# Minibinder design against a Cyclophyllidea CS domain

The target is a CS domain from Cyclophyllidea, an order of tapeworms. Its binding site spans several strands, the loops near them and part of a helix.

Target sequence: MASSSSSYTPPYAFISTENDIEYTIQIPDLKIVKKLFGPNLSDNGKIDCEIMETGFKFNFIGSKDLTGKNYTLFVSNFPSKINPCKSSWKPRNGAVDVRLRVSDNPKEVEAKLREERLIEEPEPTE

Starting minibinder, 80 residues: QEEEEEELEEFLELLRALFAGQGSASERLRRMWESFQQSYRFKREQMRKKGKPTERERRFLQSLLLNMKENIMYYARRNQ

Predicted complex (target, then binder):
Amino acid sequence: MASSSSSYTPPYAFISTENDIEYTIQIPDLKIVKKLFGPNLSDNGKIDCEIMETGFKFNFIGSKDLTGKNYTLFVSNFPSKINPCKSSWKPRNGAVDVRLRVSDNPKEVEAKLREERLIEEPEPTE
Amino acid sequence: QEEEEEELEEFLELLRALFAGQGSASERLRRMWESFQQSYRFKREQMRKKGKPTERERRFLQSLLLNMKENIMYYARRNQ
């Protein structure tokens, strides 16, 4: 039997901007180390974020002082087609921002997001 | 603002019910609640020190609260 740590939904918010829906995923005590070259990296966990036309998948596995704090946020069936090439994600101390370029009016997209829960819960294995 | 207060009251009642019995709240819900409280308390403290929050900050807190309420209700209904 493959063993994996339990994960849970992090605190998060989303708001519309001029062209995007911006998610902010809160990871209390997340520390980001600035690199001289290359992207900033988390000092106390591993961040994986994949942006797709239909939503995004966020995964965090904590380490050091965040050991055992694992977060998953899988958003699917997004109510507007996302352009992954114009979307991005960026970690910062305490949070990860996910900026989604949408094809429809962002205020209308935000309203639809409030009407329906789009988060997929990974089914636990036996 | 009155809508926010009503939602907070409903959320607090849900939490009271979920944590009234030790065995009724799942570990997942407890961990979600703990991380939410840490994030929410931090943001509220920042806003108090700055005085009146901006509209963007208010929308952020509202979204944070509503999303947590919906997730708590989702898991509570499926488990109970």

All structures and outcomes here come from computational prediction of the interface, with nothing measured. Each variant adds mutations to the current lead, the best binder so far, which is initially the starting design.

1. Arg31Met + Leu64Val + Asn67His makes predicted binding much weaker. In the lead, binder Arg31 rests on target Tyr8, Leu64 covers target Pro11 and Tyr12, and Asn67 hydrogen-bonds to that tyrosine's backbone. The variant cannot be placed reliably on the target, so its contacts are unknown and no single mutation can be blamed.

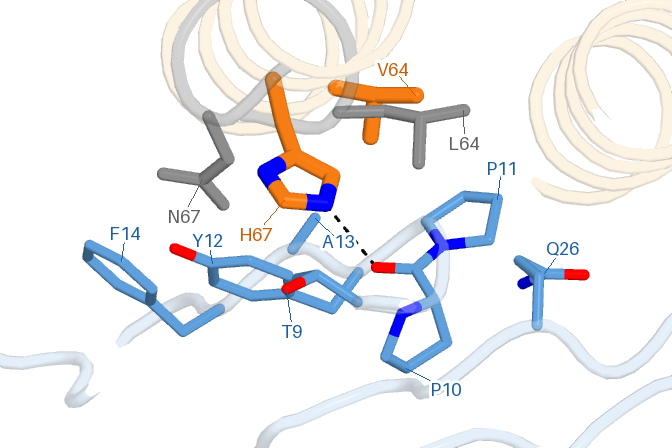
Asn67His and Leu64Val near target Pro11, Tyr12 and Phe14, with old side chains gray, new ones orange and target residues blue. Each close-up shows one of several predicted models, with close polar atoms joined by dashes; the text follows the consensus of the predictions, so the two can differ.

2. With Ser39Val + Asn67Trp + Tyr74Glu, predicted affinity falls sharply. Binder Ser39 normally touches target Pro11 and Gln26, and Tyr74 lies against target Arg117. No dependable complex emerges. Asn67 is again replaced by a ring, hinting that its compact amide suits the target backbone, though the other mutations could also be responsible.

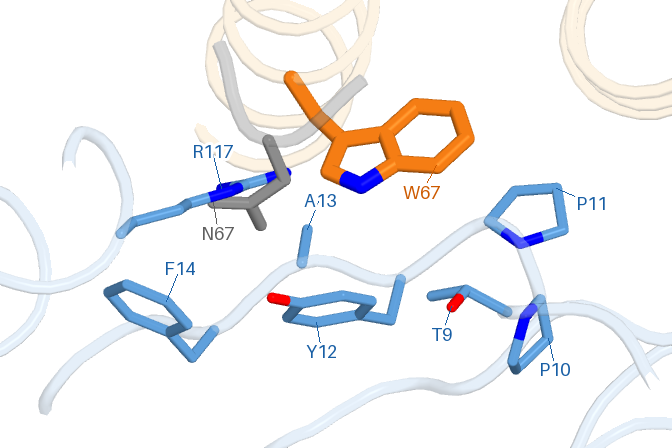
Asn67Trp beside target Pro11, Tyr12, Phe14 and Arg117.

3. Met32Val + Ser39Asp + Arg59Val leaves predicted binding about the same. The binder sits differently, however. Position 32 loses target Tyr8 and Thr9, while Asp39 forms a salt bridge with target Arg114 and touches target Leu118. Position 59 trades a salt bridge with target Glu110 for contact with target Pro11. The new contacts may offset the lost ones, and the lead is unchanged.

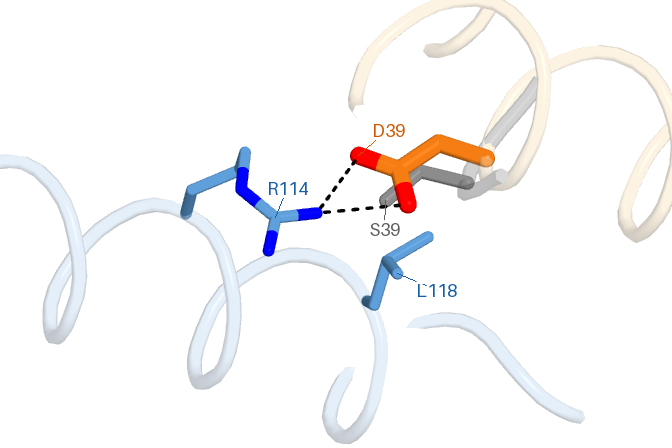
Ser39Asp near target Arg114 and Leu118, with the old binder laid onto the new pose.

4. Arg31Ile + Met32Glu gives stronger predicted binding and becomes the current lead. Both positions lie in the binder's second helix. Ile31 keeps the contact with target Tyr8. Glu32 lies against target Tyr8 and Thr9 as methionine does, and adds a hydrogen bond to the Thr9 backbone. A carboxylate is a much better acceptor than methionine's sulfur, which may explain the gain, but neither mutation is tested alone.

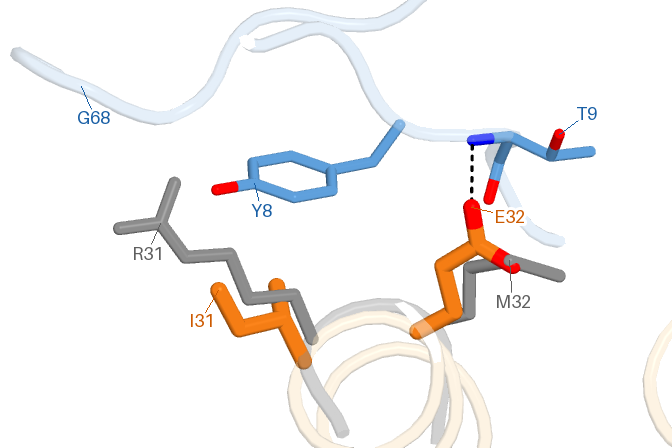
Met32Glu and Arg31Ile beside target Tyr8, Thr9 and Gly68.

5. For Leu64Trp + Glu70Trp, predicted binding is far weaker. In the lead's third helix, Leu64 meets target Pro11 and Tyr12, and Glu70 leans on target Arg117. The variant has no trustworthy placement. Bulky indole rings may keep this helix from seating, although either mutation could be the cause.

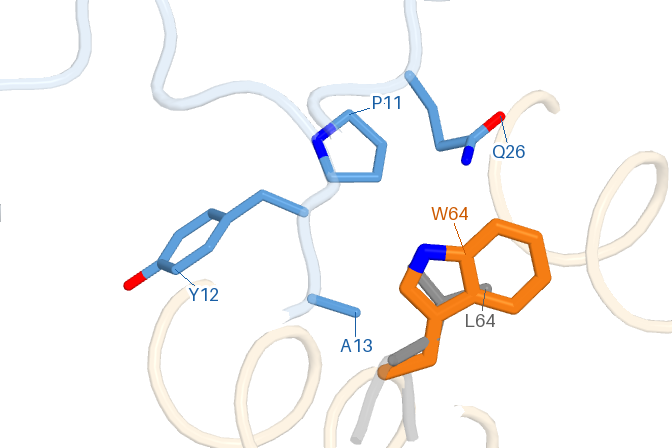
Leu64Trp near target Pro11, Tyr12, Ala13 and Gln26.

6. Arg28His + Asn67Tyr + Tyr74Leu brings a steep fall in predicted affinity. Each replaced residue makes a hydrogen bond in the lead: Arg28 to the backbone of target Ser7, Asn67 to that of target Tyr12, and Tyr74 to target Glu121. Disturbing these bonds is a plausible cause, but the modelled complex is too uncertain to confirm it.

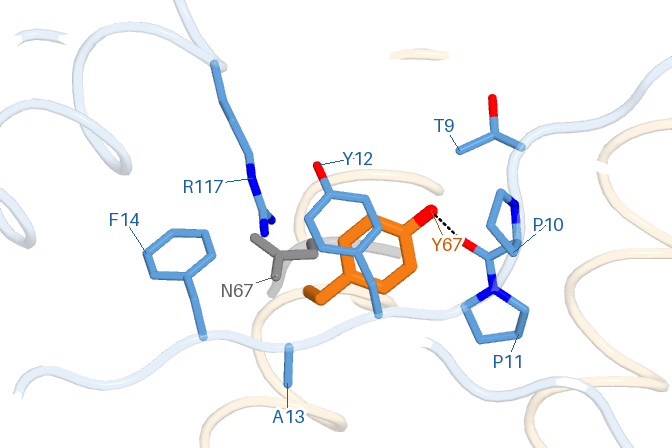
Asn67Tyr beside target Pro11, Tyr12, Phe14 and Arg117.

7. With Glu32Tyr + Arg59His + Asn71Gly, predicted binding is much weaker. In the lead, Glu32 bonds to target Thr9, Arg59 to target Ser16 and Glu110, and Asn71 to target Arg117. The new contacts cannot be read reliably. Histidine lacks arginine's reach and steady charge, tyrosine removes the carboxylate, and glycine tends to loosen helices, so any of them could contribute.

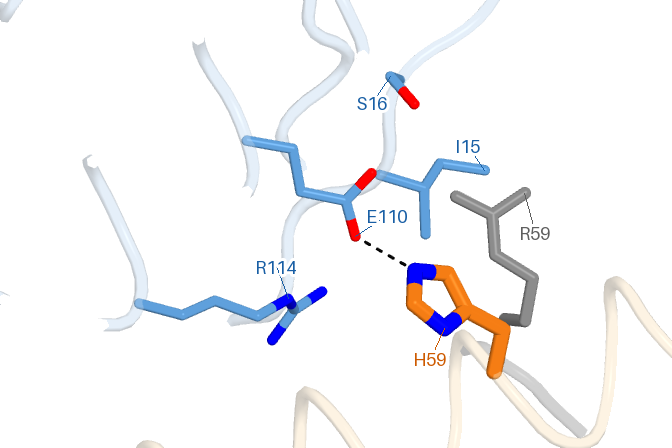
Arg59His near target Ile15, Ser16, Glu110 and Arg114.

8. Ala25Lys makes predicted affinity rise sharply and is carried into the current lead. Neither residue at this position in the binder's first helix keeps a consistent contact with the target. Elsewhere, the backbone of binder Arg59 gains a hydrogen bond to target Arg114, Asn71 loses its bond to target Arg117, and binder Arg77 comes near that same positive residue. These mixed shifts do not explain so large a gain.

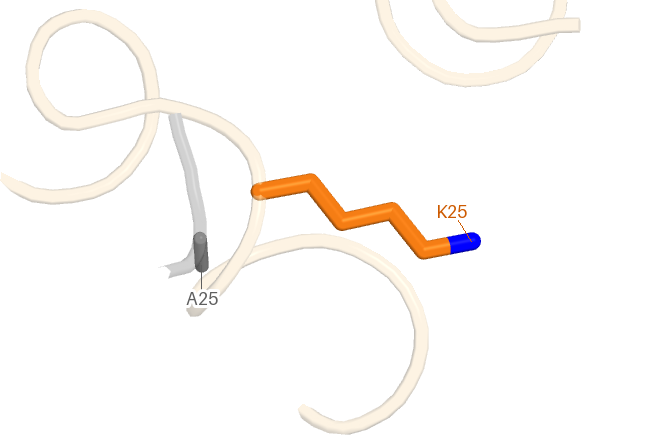
Ala25Lys, with no target residue close enough to be drawn.

9. Glu70Asp leaves predicted affinity essentially level. Binder Glu70 hydrogen-bonds through its backbone to target Arg117, whereas the shorter Asp70 forms a salt bridge with it. Binder Tyr74 loses touch with target Glu121, and Arg77 is no longer near target Arg117. Either acid seems acceptable here, and the lead keeps Glu70.

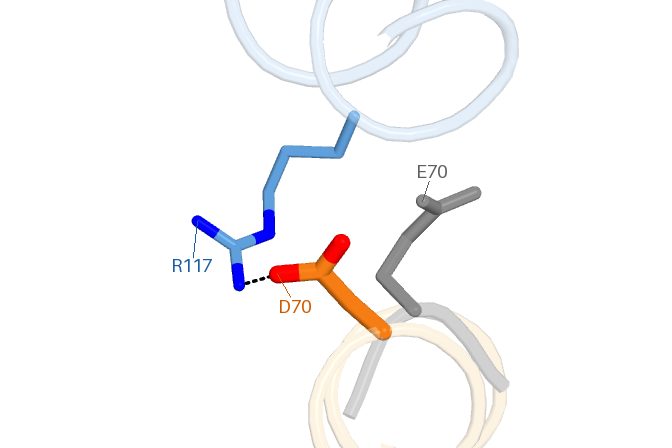
Glu70Asp beside target Arg117.

10. Leu64Ile + Leu66Phe + Tyr74Ser gives far weaker predicted binding. In the lead, Leu64 fits against target Pro11 and Tyr12, Leu66 against target Arg114, and Tyr74 against target Arg117 and Glu121. The variant finds no credible docking position. Isoleucine matches leucine's size but branches nearer the backbone, so shape may matter at 64, though the accompanying mutations leave this open.

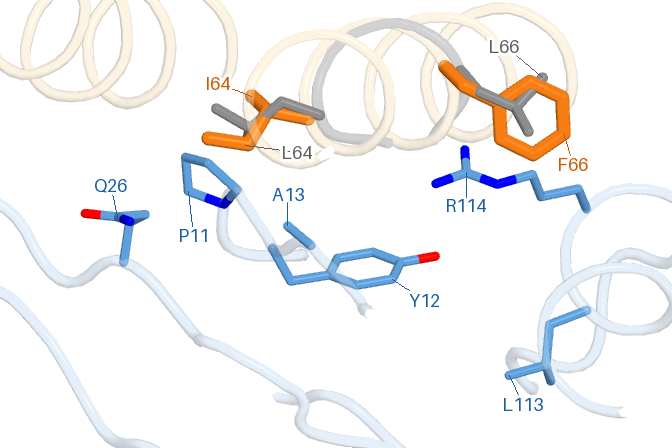
Leu64Ile and Leu66Phe near target Pro11, Tyr12, Leu113 and Arg114.

11. After Arg28Lys, predicted binding is about as strong as before. Lysine preserves the hydrogen bond to the target Ser7 backbone and the contact with target Tyr8, and adds a salt bridge to target Glu121. Either long, positive donor appears to serve, and the lead retains Arg28.

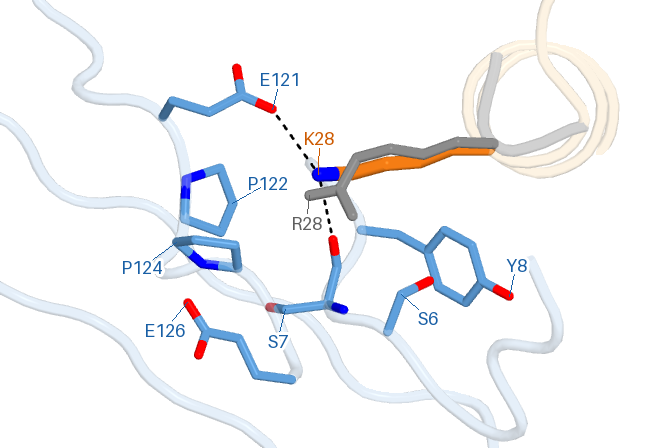
Arg28Lys near target Ser7, Tyr8 and Glu121.

12. With Glu34Ala + Ser35Ala + Tyr74Asp, predicted affinity rises, and all three mutations enter the current lead. Position 34 has no lasting target contact before or after. Ala35 keeps target Pro11 and also reaches target Pro28, nonpolar rings that should suit a methyl group. Asp74 replaces tyrosine's packing with a salt bridge to target Arg117, though it sits near the negative target Glu121. Binder Phe36 also gains contact with target Pro11, Glu70 lies against target Arg117, and Gln38 hydrogen-bonds to target Asp29. The credit cannot be divided among the mutations.

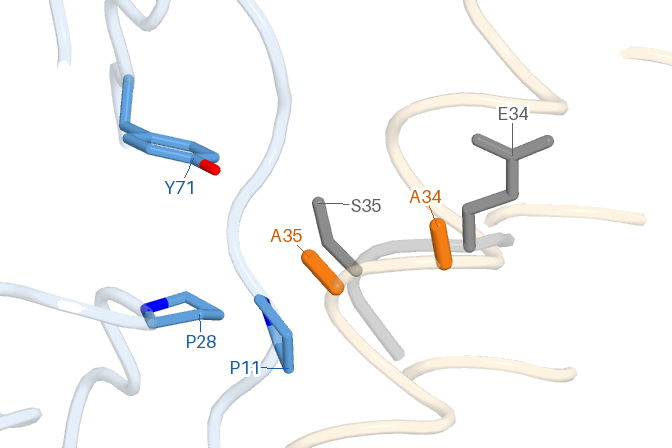
Ser35Ala and Glu34Ala near target Pro11, Pro28 and Tyr71.

13. Ile31Phe produces no real change in predicted binding. The ring keeps isoleucine's contact with target Tyr8 and extends to target Lys69 and Tyr71, while binder Arg59 is no longer close to target Arg114. There seems to be room for a larger side chain but little reward, so Ile31 stays.

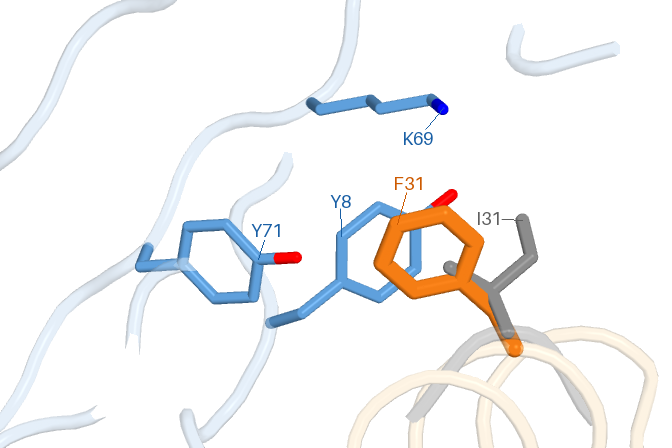
Ile31Phe beside target Tyr8, Lys69 and Tyr71.

14. With Arg28Phe + Phe36His, predicted affinity falls steeply. Phe28 still touches target Tyr8, but its side chain cannot hydrogen-bond to target Ser7. His36 only grazes target Pro11, on which phenylalanine rests. Binder Glu32 also loses its hold on target Thr9. New hydrogen bonds from binder Asn67 and Asn71 apparently do not compensate, suggesting that the grip on the target's N-terminal loop matters.

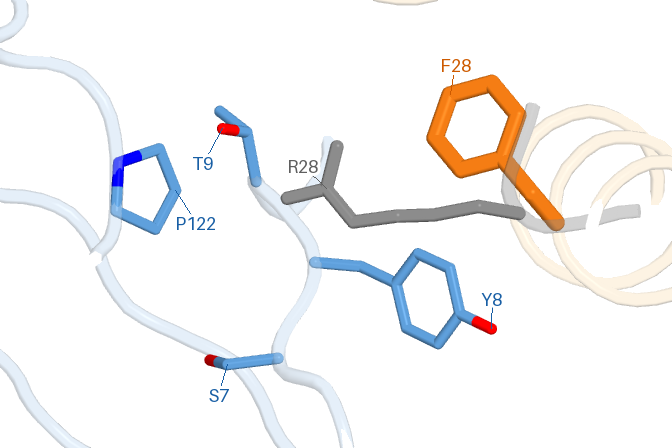
Arg28Phe near target Ser7, Tyr8, Thr9 and Pro122.

15. Ile31Tyr + Glu32Arg + Leu64Ile makes predicted binding much weaker. The lead uses these positions to hold target Tyr8, Thr9, Pro11 and Tyr12, and the variant yields no reliable arrangement. Since position 31 tolerates phenylalanine, the charge reversal at 32 and the altered branching at 64 are the likelier causes.

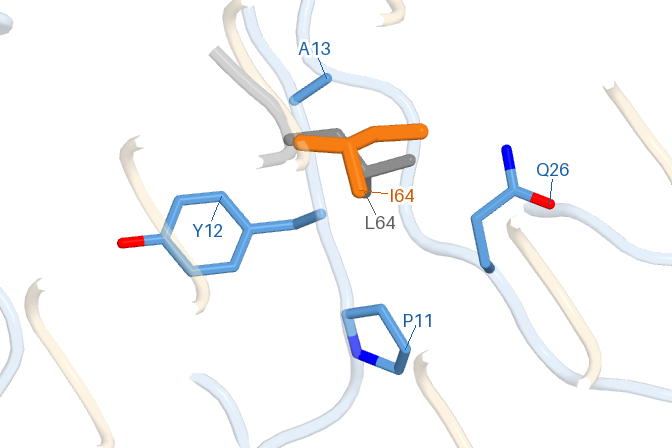
Leu64Ile near target Pro11, Tyr12, Ala13 and Gln26.

16. For Phe60Leu, predicted affinity holds roughly steady. Binder Phe60 covers target Ala13 and Thr24, whereas leucine settles against target Ile15. Among other shifts, binder Lys43 reaches target Gln26 and Asn71 leaves target Thr9. This strand surface seems to accept either hydrophobic residue, and the lead keeps Phe60.

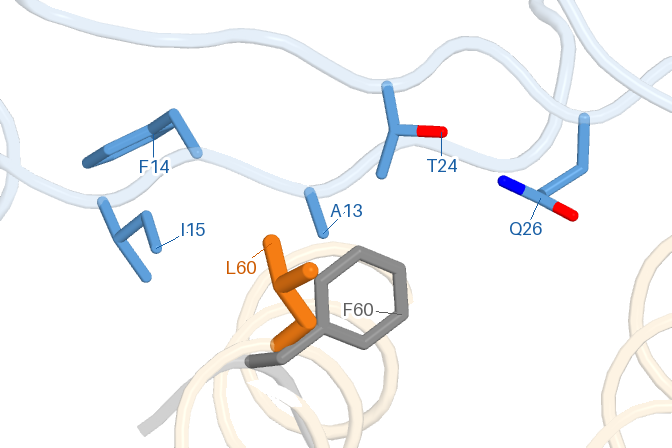
Phe60Leu beside target Ala13, Ile15 and Thr24.

17. Ser39Pro + Phe60Leu results in far weaker predicted binding. Leu60 again meets target Ile15, and since that mutation is neutral alone, suspicion falls on Pro39. It gives up serine's contacts with target Pro11 and Gln26, while binder Arg28 and Glu32 lose their bonds to the target backbone. Proline probably distorts the second helix, which carries both of those residues.

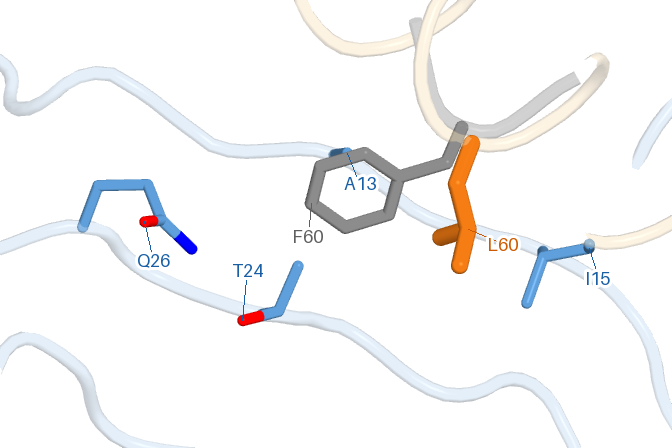
Phe60Leu near target Ala13, Ile15, Thr24 and Gln26.

18. Phe36Met + Glu70Lys causes a large fall in predicted affinity. Met36 still touches target Pro11 and Lys70 still touches target Arg117, but binder Gln38 loses its hydrogen bond to target Asp29. The contacts alone hardly explain the size of the drop. A positive charge beside the target's arginine, or a flexible chain in place of a ring, may be responsible.

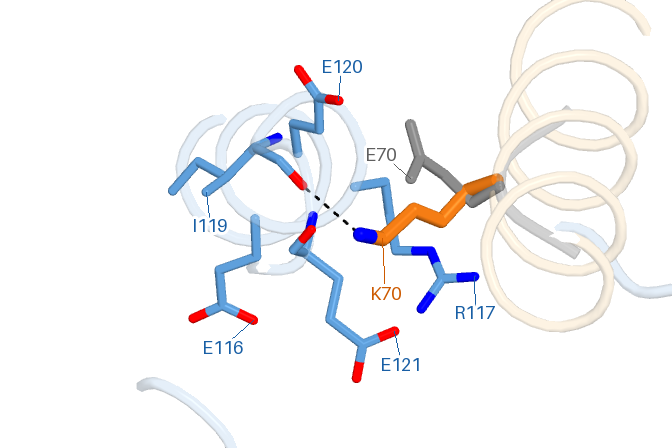
Glu70Lys near target Glu116, Arg117 and Glu121.

The best design overall is variant 12, which carries Ala25Lys + Arg31Ile + Met32Glu + Glu34Ala + Ser35Ala + Tyr74Asp. Its predicted binding is much stronger than that of the starting design, and its interface is modelled with confidence.

Final sequence: QEEEEEELEEFLELLRALFAGQGSKSERLRIEWAAFQQSYRFKREQMRKKGKPTERERRFLQSLLLNMKENIMDYARRNQ

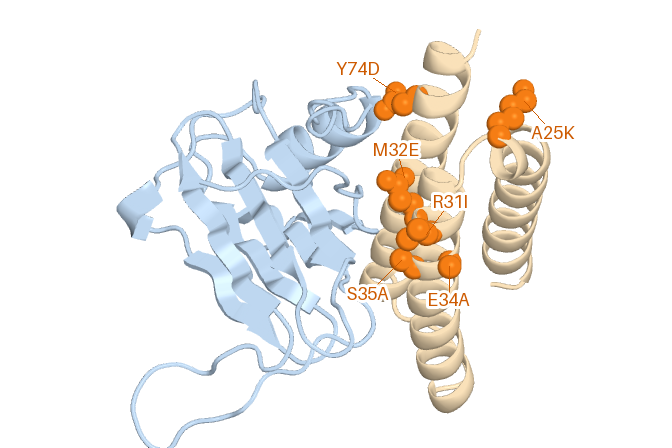
The final complex, with the target pale blue, the binder pale orange and side chains that differ from the start as orange spheres.

The predictions favor a binder whose second helix holds the target's N-terminal loop. That means arginine or lysine at 28 for the target Ser7 backbone, isoleucine or phenylalanine at 31 on target Tyr8, and glutamate at 32 for the target Thr9 backbone. Small binder residues at 35 and 39, with phenylalanine at 36, surround target Pro11, and Gln38 bonds to target Asp29. Away from the interface, lysine at 25 is strongly favored over alanine for reasons that remain unclear.

On the third helix, the favored pattern is phenylalanine or leucine at 60 and leucine at 64 against the target's strands, with Ser63 and Asn67 bonding to the target backbone. Binder Arg56 and Arg59 pair with target Glu22 and Glu110, while acids at 70 and 74 face target Arg117.

The predictions argue against proline at 39, rings at 28 or 67, replacing Leu64, and positive charge at 32 or 70. Each of these warnings rests on variants with several mutations, so they mark likely risks whose individual effects are not established.